A valine on a strand of the target, a DUF1642 domain-containing protein from unclassified Caudoviricetes, lies where the second and third helices of a 68-residue minibinder both meet the site. The surrounding surface includes other hydrophobic side chains, a loop rich in acidic residues and a second loop beyond a short helix.

Target sequence: MKHKHYEMIMAKAANMDLVVFYKLPCEEWWQPDSECESLPDEVEIDYFLCLPQHKDACLHWLNTGEVQGLVCGKWVDLYQEDMDMSLPLSFRCKLNEFRIKPRKEKRWIGVYKNGATTDACLLRKEAENHPMITDVSVNDWQFIEIEVEV

Starting binder sequence: SLLERAEKLMERFEENYTEYMDESDVINVYFLFKVFKRLVKEGDYEFAKEVFEEFARKAEKLIEEANN

Here is the predicted structure of the unmutated complex.
Amino acid sequence: MKHKHYEMIMAKAANMDLVVFYKLPCEEWWQPDSECESLPDEVEIDYFLCLPQHKDACLHWLNTGEVQGLVCGKWVDLYQEDMDMSLPLSFRCKLNEFRIKPRKEKRWIGVYKNGATTDACLLRKEAENHPMITDVSVNDWQFIEIEVEV
Amino acid sequence: SLLERAEKLMERFEENYTEYMDESDVINVYFLFKVFKRLVKEGDYEFAKEVFEEFARKAEKLIEEANN
């Protein structure tokens, strides 16, 4: 009878540079194992392996975050339904590129008649109340909603 | 259809698989195939065609190398 994690133990033994993630039975979140020589050998613990270059994207994906893969020069969303058994191995492939999906969020800025801007604010009122705006200049400002990547 | 061609090529690829194929290339072939199928399902036919061509090029190259 093979160990529950036999295939992952063999993969780690064959390439000790692989990053080991673990998830304890009582916890919701995956964590990286800081011990580079540790094997994924505890029967009651869930494990996952990835190449070091994919560490951040892989951890984000394991913890239900959105990740993209580079395909033919375009970033493609990675969905669980598309990536069931082949996605785990894809994080061990040197040819693949992954990234944490950039989020686009809405912010407000004030724009002065000469093109100067306030910082991006979560709320319109924060842009309207920005310290750069004086009672004398208030009519020279426009307030617009923009998208930013976070 | 392009989907039928891709599925037939993947079957042919699996029939010609050997342990001597580079593991990263094999994983990449499967990854491109799955991305292609999703793009077709989503109706992004122009990008699906680009991905199919890359999938086919890689799969056929590996098959040819395995037979030589």
């Amino acid at each position: 009878m093979k160990h529950k994690h036999y295939e992952m133990i063999m993969a780690k033994a064959a390439n000790m540079d692989l990053v080991v993630f673990y998830k304890l039975p009582c916890e919701e979140w995956w964590q990286p194992d800081s011990e580079c020589e540790s094997l994924p050998d505890e029967v009651e613990i869930d494990y996952f392996l990835c190449l070091p270059q994919h560490k951040d994207a892989c951890l984000h994906w394991l913890n239900t975050g959105e990740v993209q893969g580079l395909v033919c020069g375009k970033w493609v969303d990675l969905y669980q339904e598309d990536m069931d058994m082949s996605l785990p191995l894809s994080f061990r492939c040197k040819l693949n590129e992954f990234r944490i999906k950039p989020r686009k969020e809405k912010r407000w800025i004030g724009v002065y008649k000469n093109g100067a801007t306030t910082d991006a604010c979560l709320l319109r009122k924060e842009a309207e109340n920005h310290p750069m705006i004086t009672d004398v200049s208030v009519n020279d400002w426009q307030f617009i909603e923009i998208e930013v990547e976070v | 259809s392009l989907l039928e061609r891709a599925e037939k090529l993947m079957e042919r690829f699996e029939e010609n698989y050997t342990e001597y194929m580079d593991e990263s290339d094999v994983i990449n072939v499967y990854f491109l195939f799955k991305v292609f199928k999703r793009l077709v399902k989503e109706g992004d036919y122009e990008f699906a065609k680009e991905v199919f061509e890359e999938f086919a090029r890689k799969a056929e190259k590996l098959i040819e190398e395995a037979n030589n």

The valine is V71, and in the starting design it is covered by binder F31 and V35 from helix 2 and V51 from helix 3. Binder K34 and R38 pair with the target's acidic loop, while binder S24, I27 and N28 face the target loop from C93 to N96. All structures and outcomes here are computed, so statements about affinity describe how good an interface is predicted to be and rest on no experiment. Each design is made from, and compared with, the best so far, called the parent sequence.

## Design 1: E50G

The substitution E50G, in helix 3, is expected to reduce affinity. Glutamate and glycine alike only graze target C72, so the contacts do not explain the loss. Glycine's flexibility may destabilize the helix.

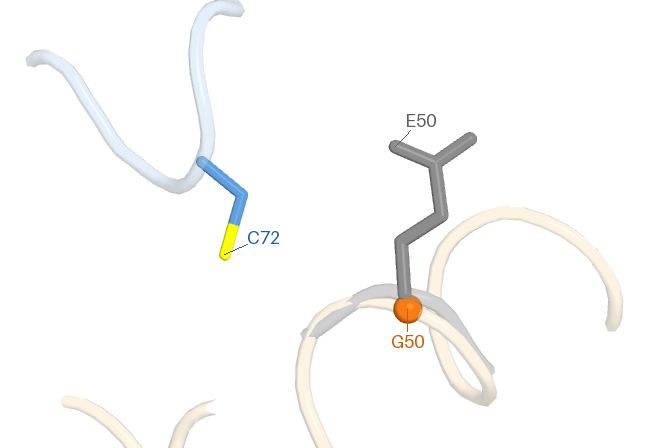
E50G beside target C72, with the old side chain in gray, the new one in orange and the target in blue. Each close-up shows one of several predicted models, with close polar atoms joined by dashes; the text goes by what most predictions agree on, which may be fewer bonds.

## Design 2: F47W

Predicted affinity falls with F47W, also in helix 3. Phenylalanine rests against target V71, C72, K74 and V76, whereas tryptophan leaves V71 and C72 and reaches W75. Helix 2 gains some packing, but the larger ring seems to fit this patch less well.

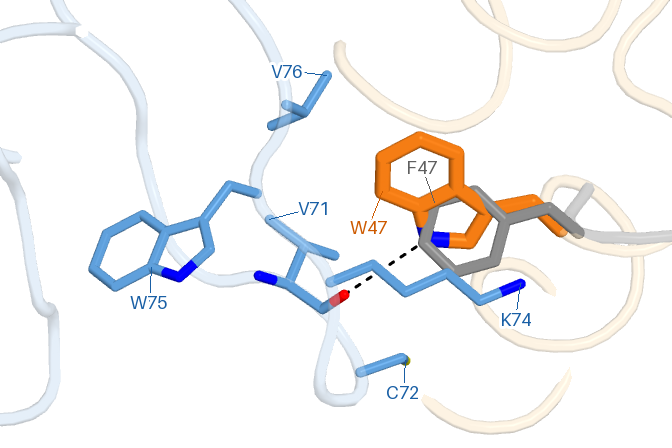
F47W with target V71, C72 and K74 to V76.

## Design 3: S24V and F47W

Combining S24V in helix 2 with F47W is expected to reduce affinity sharply. Binder position 24 shifts from target L95 to C93, and binder N28 loses its hydrogen bond to target N96, although the tryptophan now bonds to the target backbone at V71. Since F47W alone costs less, the valine probably adds a penalty.

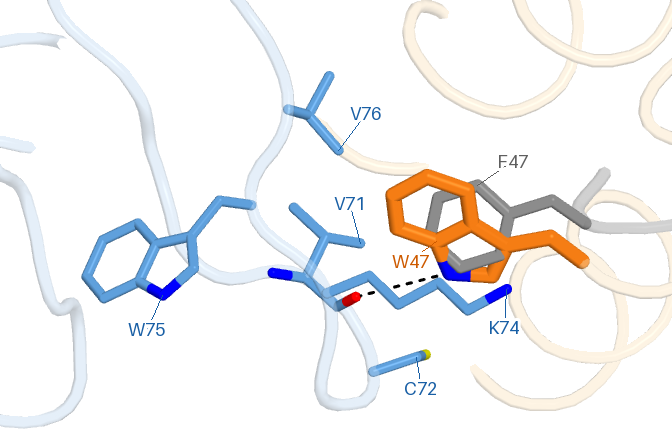
F47W in this pairing, with target V71, C72 and K74 to V76.

## Design 4: K34R, E50Y and E54L

Together, K34R, E50Y and E54L should reduce affinity, according to the prediction. The lysine's salt bridge to target D84 disappears, leaving an arginine that merely brushes D82, and binder R38 loses its bond to the backbone of target D77. Both helix 3 positions meet target C72 much as before. The lost polar contacts are a plausible cause, but no substitution is isolated.

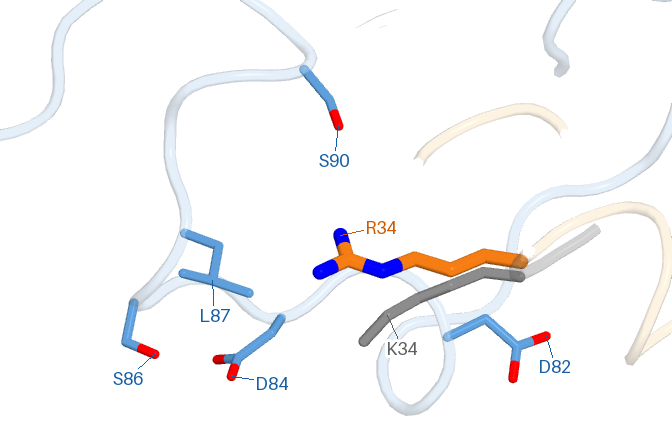
K34R with target D82, D84, S86, L87 and S90.

## Design 5: F31Q and V51F

A large drop in affinity is expected from F31Q with V51F. In the parent sequence, binder F31 lies against target V71, L78 and M83, and binder V51 also touches V71. The new complex cannot be modelled reliably, so its contacts are unknown. A polar amide may suit this hydrophobic patch poorly, and the added ring may crowd it.

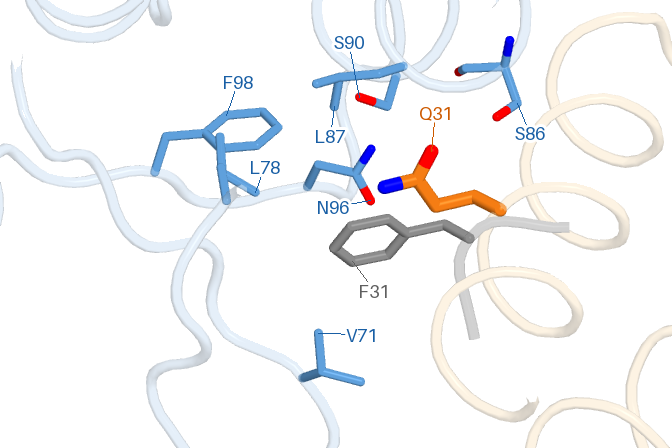
F31Q with target residues including V71, L78, N96 and F98.

## Design 6: S24D

S24D is expected to enhance affinity. Where serine touches only target L95, aspartate lies along C93, K94 and L95 and hydrogen-bonds to the K94 backbone. Binder N28 also gains packing against target L95, and binder F31 against target N96 and F98. The carboxylate may anchor this end of helix 2 and help seat the following turns. This design becomes the parent sequence.

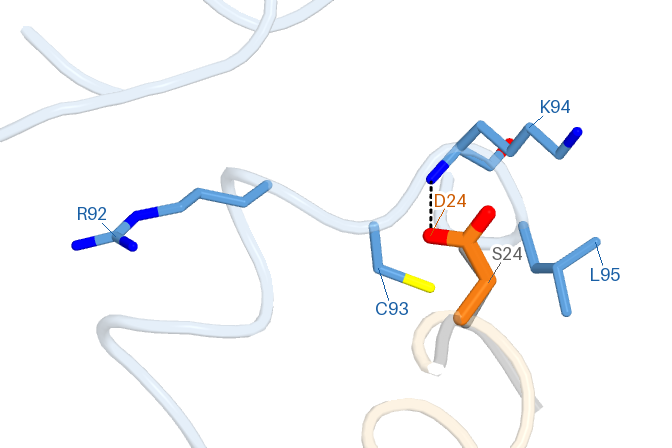
S24D with target R92, C93, K94 and L95.

## Design 7: L32F and F47W

Expected affinity is essentially unchanged by L32F with F47W, and neither is kept. On helix 2, the new phenylalanine settles against target V71, which leucine scarcely reaches. The tryptophan bonds to the V71 backbone and retains target K74 and V76. Added packing might offset the cost of tryptophan, though the parent sequence also differs from that of design 2.

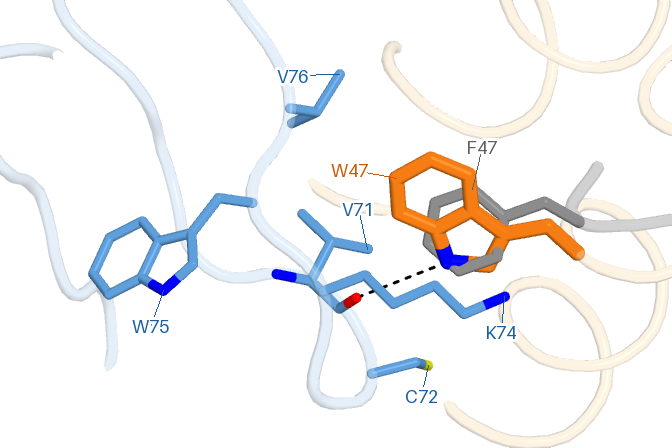
F47W near target V71, C72, K74, W75 and V76.

## Design 8: Y30E and K34Y

The helix 2 pair Y30E and K34Y is expected to enhance affinity. Position 34 trades its salt bridge with target D84 for a hydrogen bond to D82 and packing against D82, M85 and L87. Binder R38 gains a salt bridge to target E81 but loses its backbone bond to D77. Position 30 remains at the fringe of target S86, so the new tyrosine, offering both ring and hydroxyl, is the likelier contributor, though it is not tested alone. Both substitutions are carried forward.

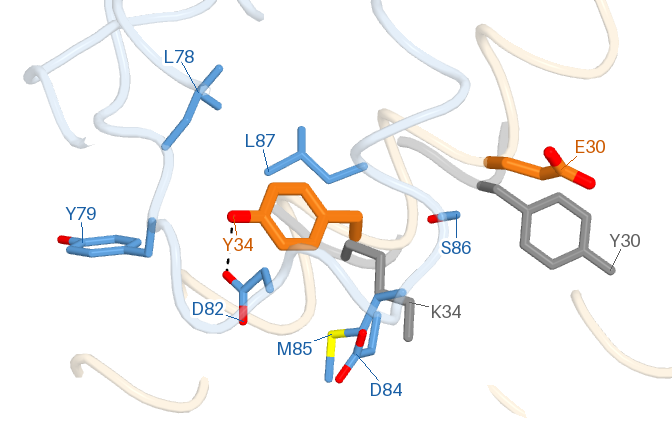
K34Y and Y30E with target residues including D82, D84, M85, S86 and L87.

## Design 9: D24L, R38E and E54K

With D24L, R38E and E54K, predicted affinity falls steeply. Leucine cannot make the aspartate's bond to the backbone of target K94. Glutamate at binder position 38 replaces salt bridges to target E81 and D82 with a negative charge close to D82, while the helix 3 lysine still meets target C72. Repulsion and the lost bond probably both contribute.

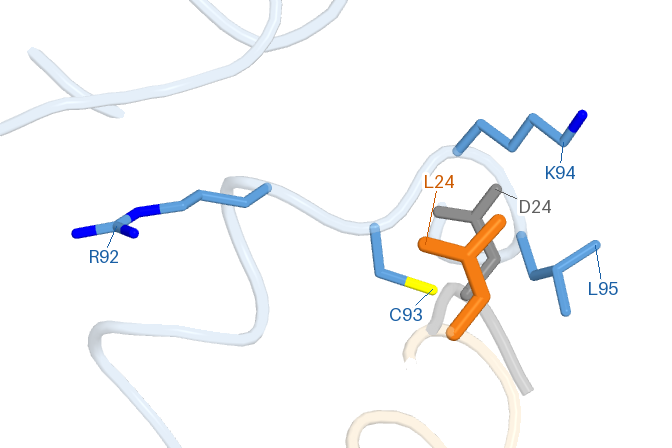
D24L with target R92, C93, K94 and L95.

## Design 10: F31S and Y34F

F31S and Y34F together are expected to reduce affinity greatly. Serine makes only glancing contacts in place of the ring's broad packing, which includes target V71, L78 and F98. Without its hydroxyl, binder residue 34 loses the bond to target D82 and lies against P88 instead. The middle of helix 2 appears to lose both hydrophobic and polar support.

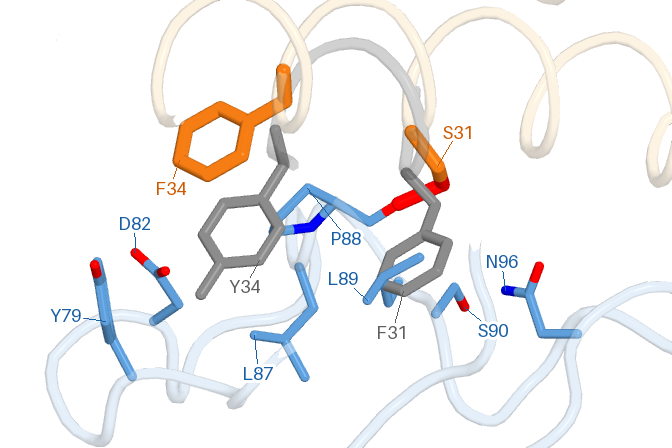
F31S and Y34F with target residues including D82, L87, P88 and S90.

## Design 11: D24A and E50Q

Lower affinity is expected for D24A with E50Q. Alanine still touches target K94 and L95 but lacks the backbone hydrogen bond, and the glutamine only skims target C72 and K74. Binder R38 also loses its salt bridges. The result is consistent with a preference for aspartate at position 24, without isolating it.

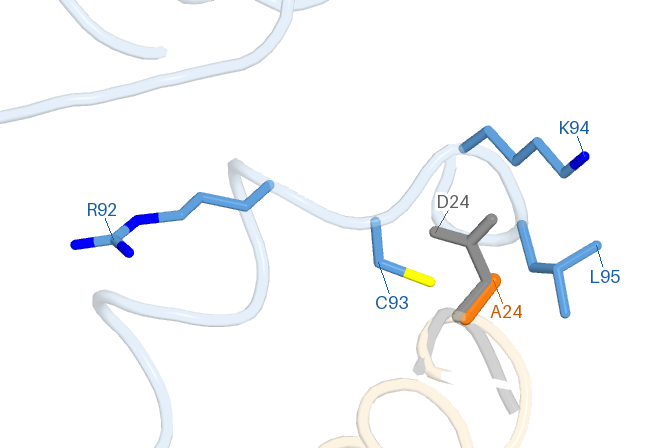
D24A with target R92, C93, K94 and L95.

## Design 12: N28L, E30Y and R38Q

N28L, E30Y and R38Q, all in helix 2, are expected to enhance affinity. Glutamine exchanges the arginine's salt bridges for hydrogen bonds to the target backbone at D77 and Y79. Binder Y34 likewise moves from target D82 to the backbone of Y79 and E81. Leucine keeps contact with target L95 while giving up the bond to N96, and the restored Y30 stays peripheral. Neutral groups that bond to backbone may suit the acidic loop, although the credit cannot be divided. This becomes the parent sequence.

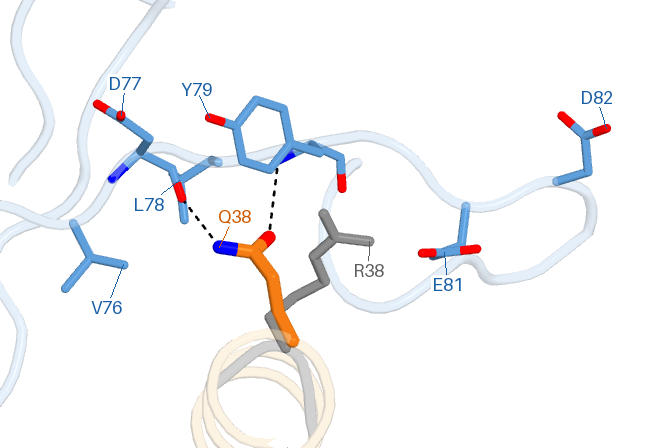
R38Q with target V76 to Y79, E81 and D82.

## Design 13: L28W and V35L

Enlarging two helix 2 residues through L28W and V35L leaves expected affinity about level, so the parent sequence stands. Tryptophan adds target N96, and leucine extends from target V71 to V76 and M83. However, binder F31 loses target N96 and F98, and binder Y34 loses its bond to target Y79. The gains and losses seem to cancel.

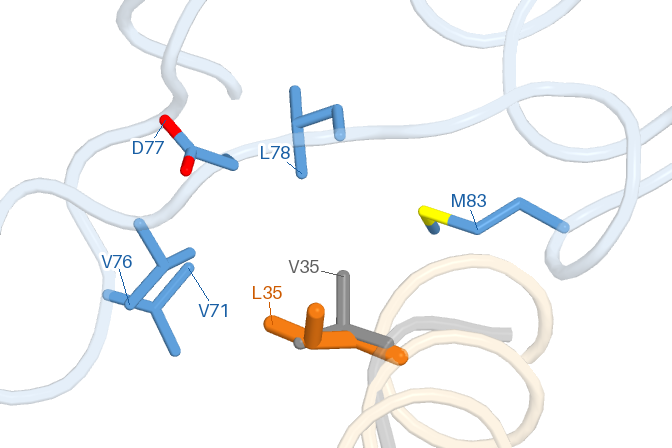
V35L with target V71, V76, D77, L78 and M83.

## Design 14: F31H

On its own, F31H is expected to reduce affinity. Histidine stays against target S90, N96 and F98 and adds a hydrogen bond to S90, but no longer packs against V71 or L78. Binder Y34 also releases target E81. A new polar bond apparently cannot replace hydrophobic coverage here.

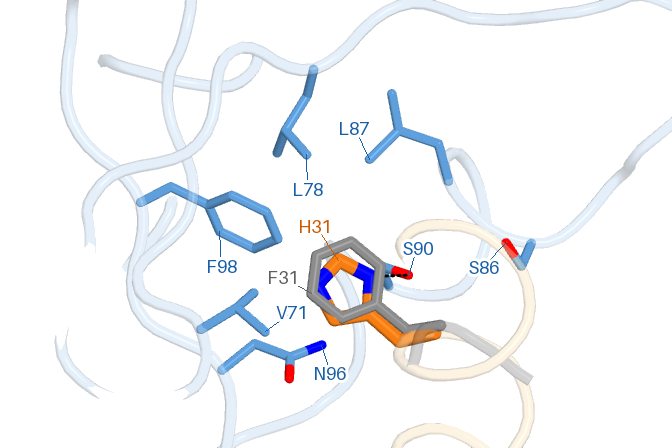
F31H with target residues including V71, L78, S90 and F98.

## Design 15: F31R and L32A

A severe loss of affinity is predicted for F31R with L32A. Arginine only grazes target L78, S90, N96 and F98, and neither new residue holds V71. Binder D24 and Y34 both lose their bonds to the target backbone. A flexible, charged side chain in the hydrophobic centre may unsettle much of helix 2, though the alanine could contribute.

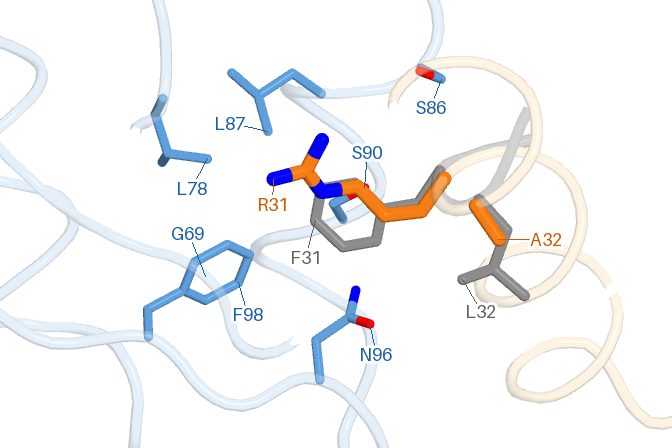
F31R and L32A with target residues including G69, L78, S90 and F98.

## Design 16: F31N, K37H and F47M

The combination of F31N, K37H and F47M is expected to reduce affinity markedly. Asparagine makes only faint contacts, histidine loses the salt bridge from helix 2 to target D84, and methionine keeps target K74 but not C72 or V76. Both helices lose contacts, so no single substitution can be blamed.

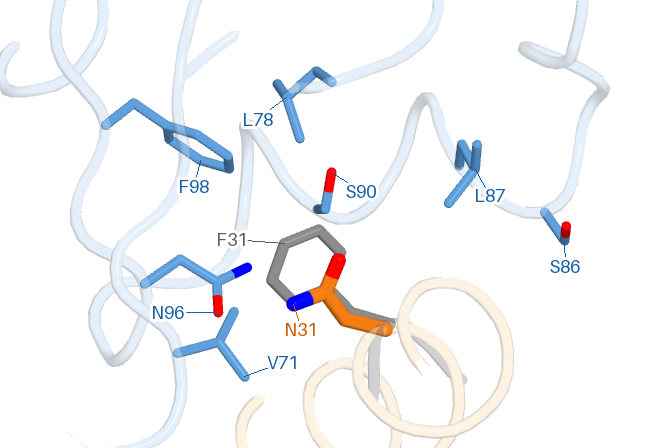
F31N with target residues including V71, L78, S90 and N96.

## Design 17: L28F

L28F makes no appreciable difference to expected affinity and is not retained. The ring keeps leucine's contact with target L95 and adds C93 and N96. As in design 13, extra bulk here brings no evident benefit, suggesting that leucine is sufficient.

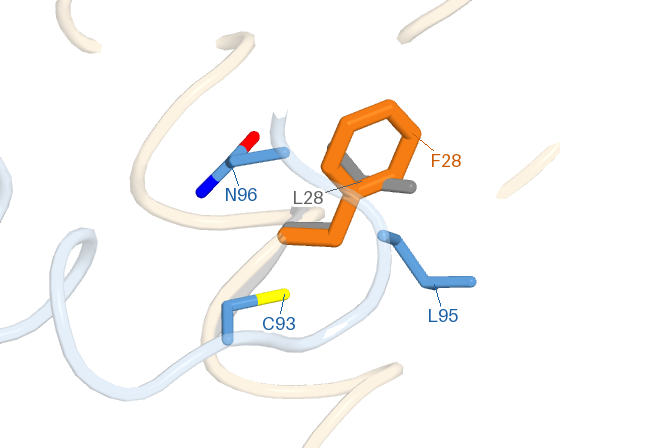
L28F with target C93, L95 and N96.

## Design 18: E54M

Predicted affinity holds steady with E54M, and the parent sequence is kept. Both side chains reach from helix 3 to target C72, which suggests that this contact does not depend on charge.

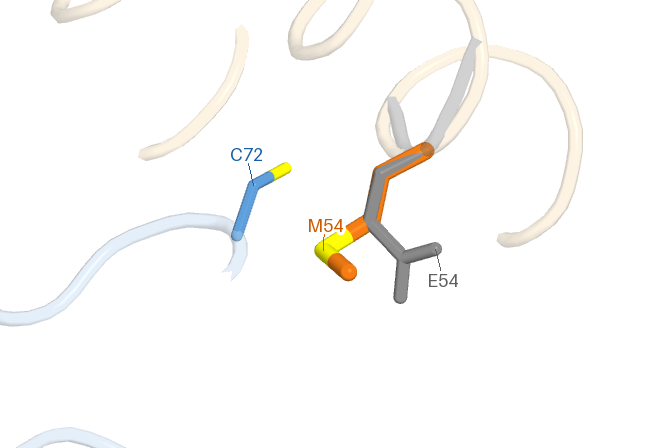
E54M with target C72.

## What the predictions favor

The best sequence is design 12, which carries S24D, N28L, K34Y and R38Q relative to the start. Its interface is modelled with confidence, and it is expected to bind far more strongly than the starting design.

Final binder sequence: SLLERAEKLMERFEENYTEYMDEDDVILVYFLFYVFKQLVKEGDYEFAKEVFEEFARKAEKLIEEANN

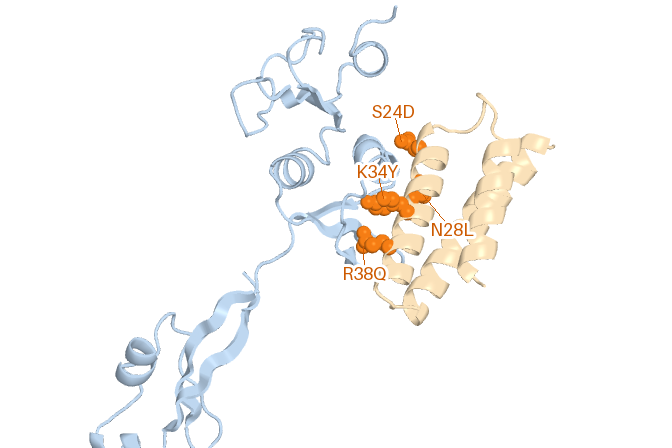
The final complex, with the target in pale blue, the binder in pale orange and side chains that differ from the start as orange spheres.

The predictions favor a hydrophobic centre built on binder F31, which covers target V71, L78 and F98, with binder V35 and V51 also closing on V71. Every design with a polar or charged residue at position 31 fares worse. On helix 3, F47 suits the target surface at C72, K74 and V76, and no design with tryptophan there improves on its parent sequence.

Around this centre, the favored side chains bond to the target's loop backbone: aspartate at binder position 24 to K94, tyrosine at 34 to Y79 and E81, and glutamine at 38 to D77 and Y79. Of these, only the aspartate's benefit is shown in isolation. Binder K37 and K41 complement the acidic loop through salt bridges to target D84 and E81, while binder I27 and L28 pack against target C93 and L95, respectively.

Position 28 tolerates an aromatic ring and position 54 a methionine, without predicted gain. The predictions argue most clearly against polarity at position 31, and also against glycine at 50. On the evidence of combined substitutions, they further disfavor nonpolar residues at 24 and a negative charge at 38, where the binder faces the acidic loop.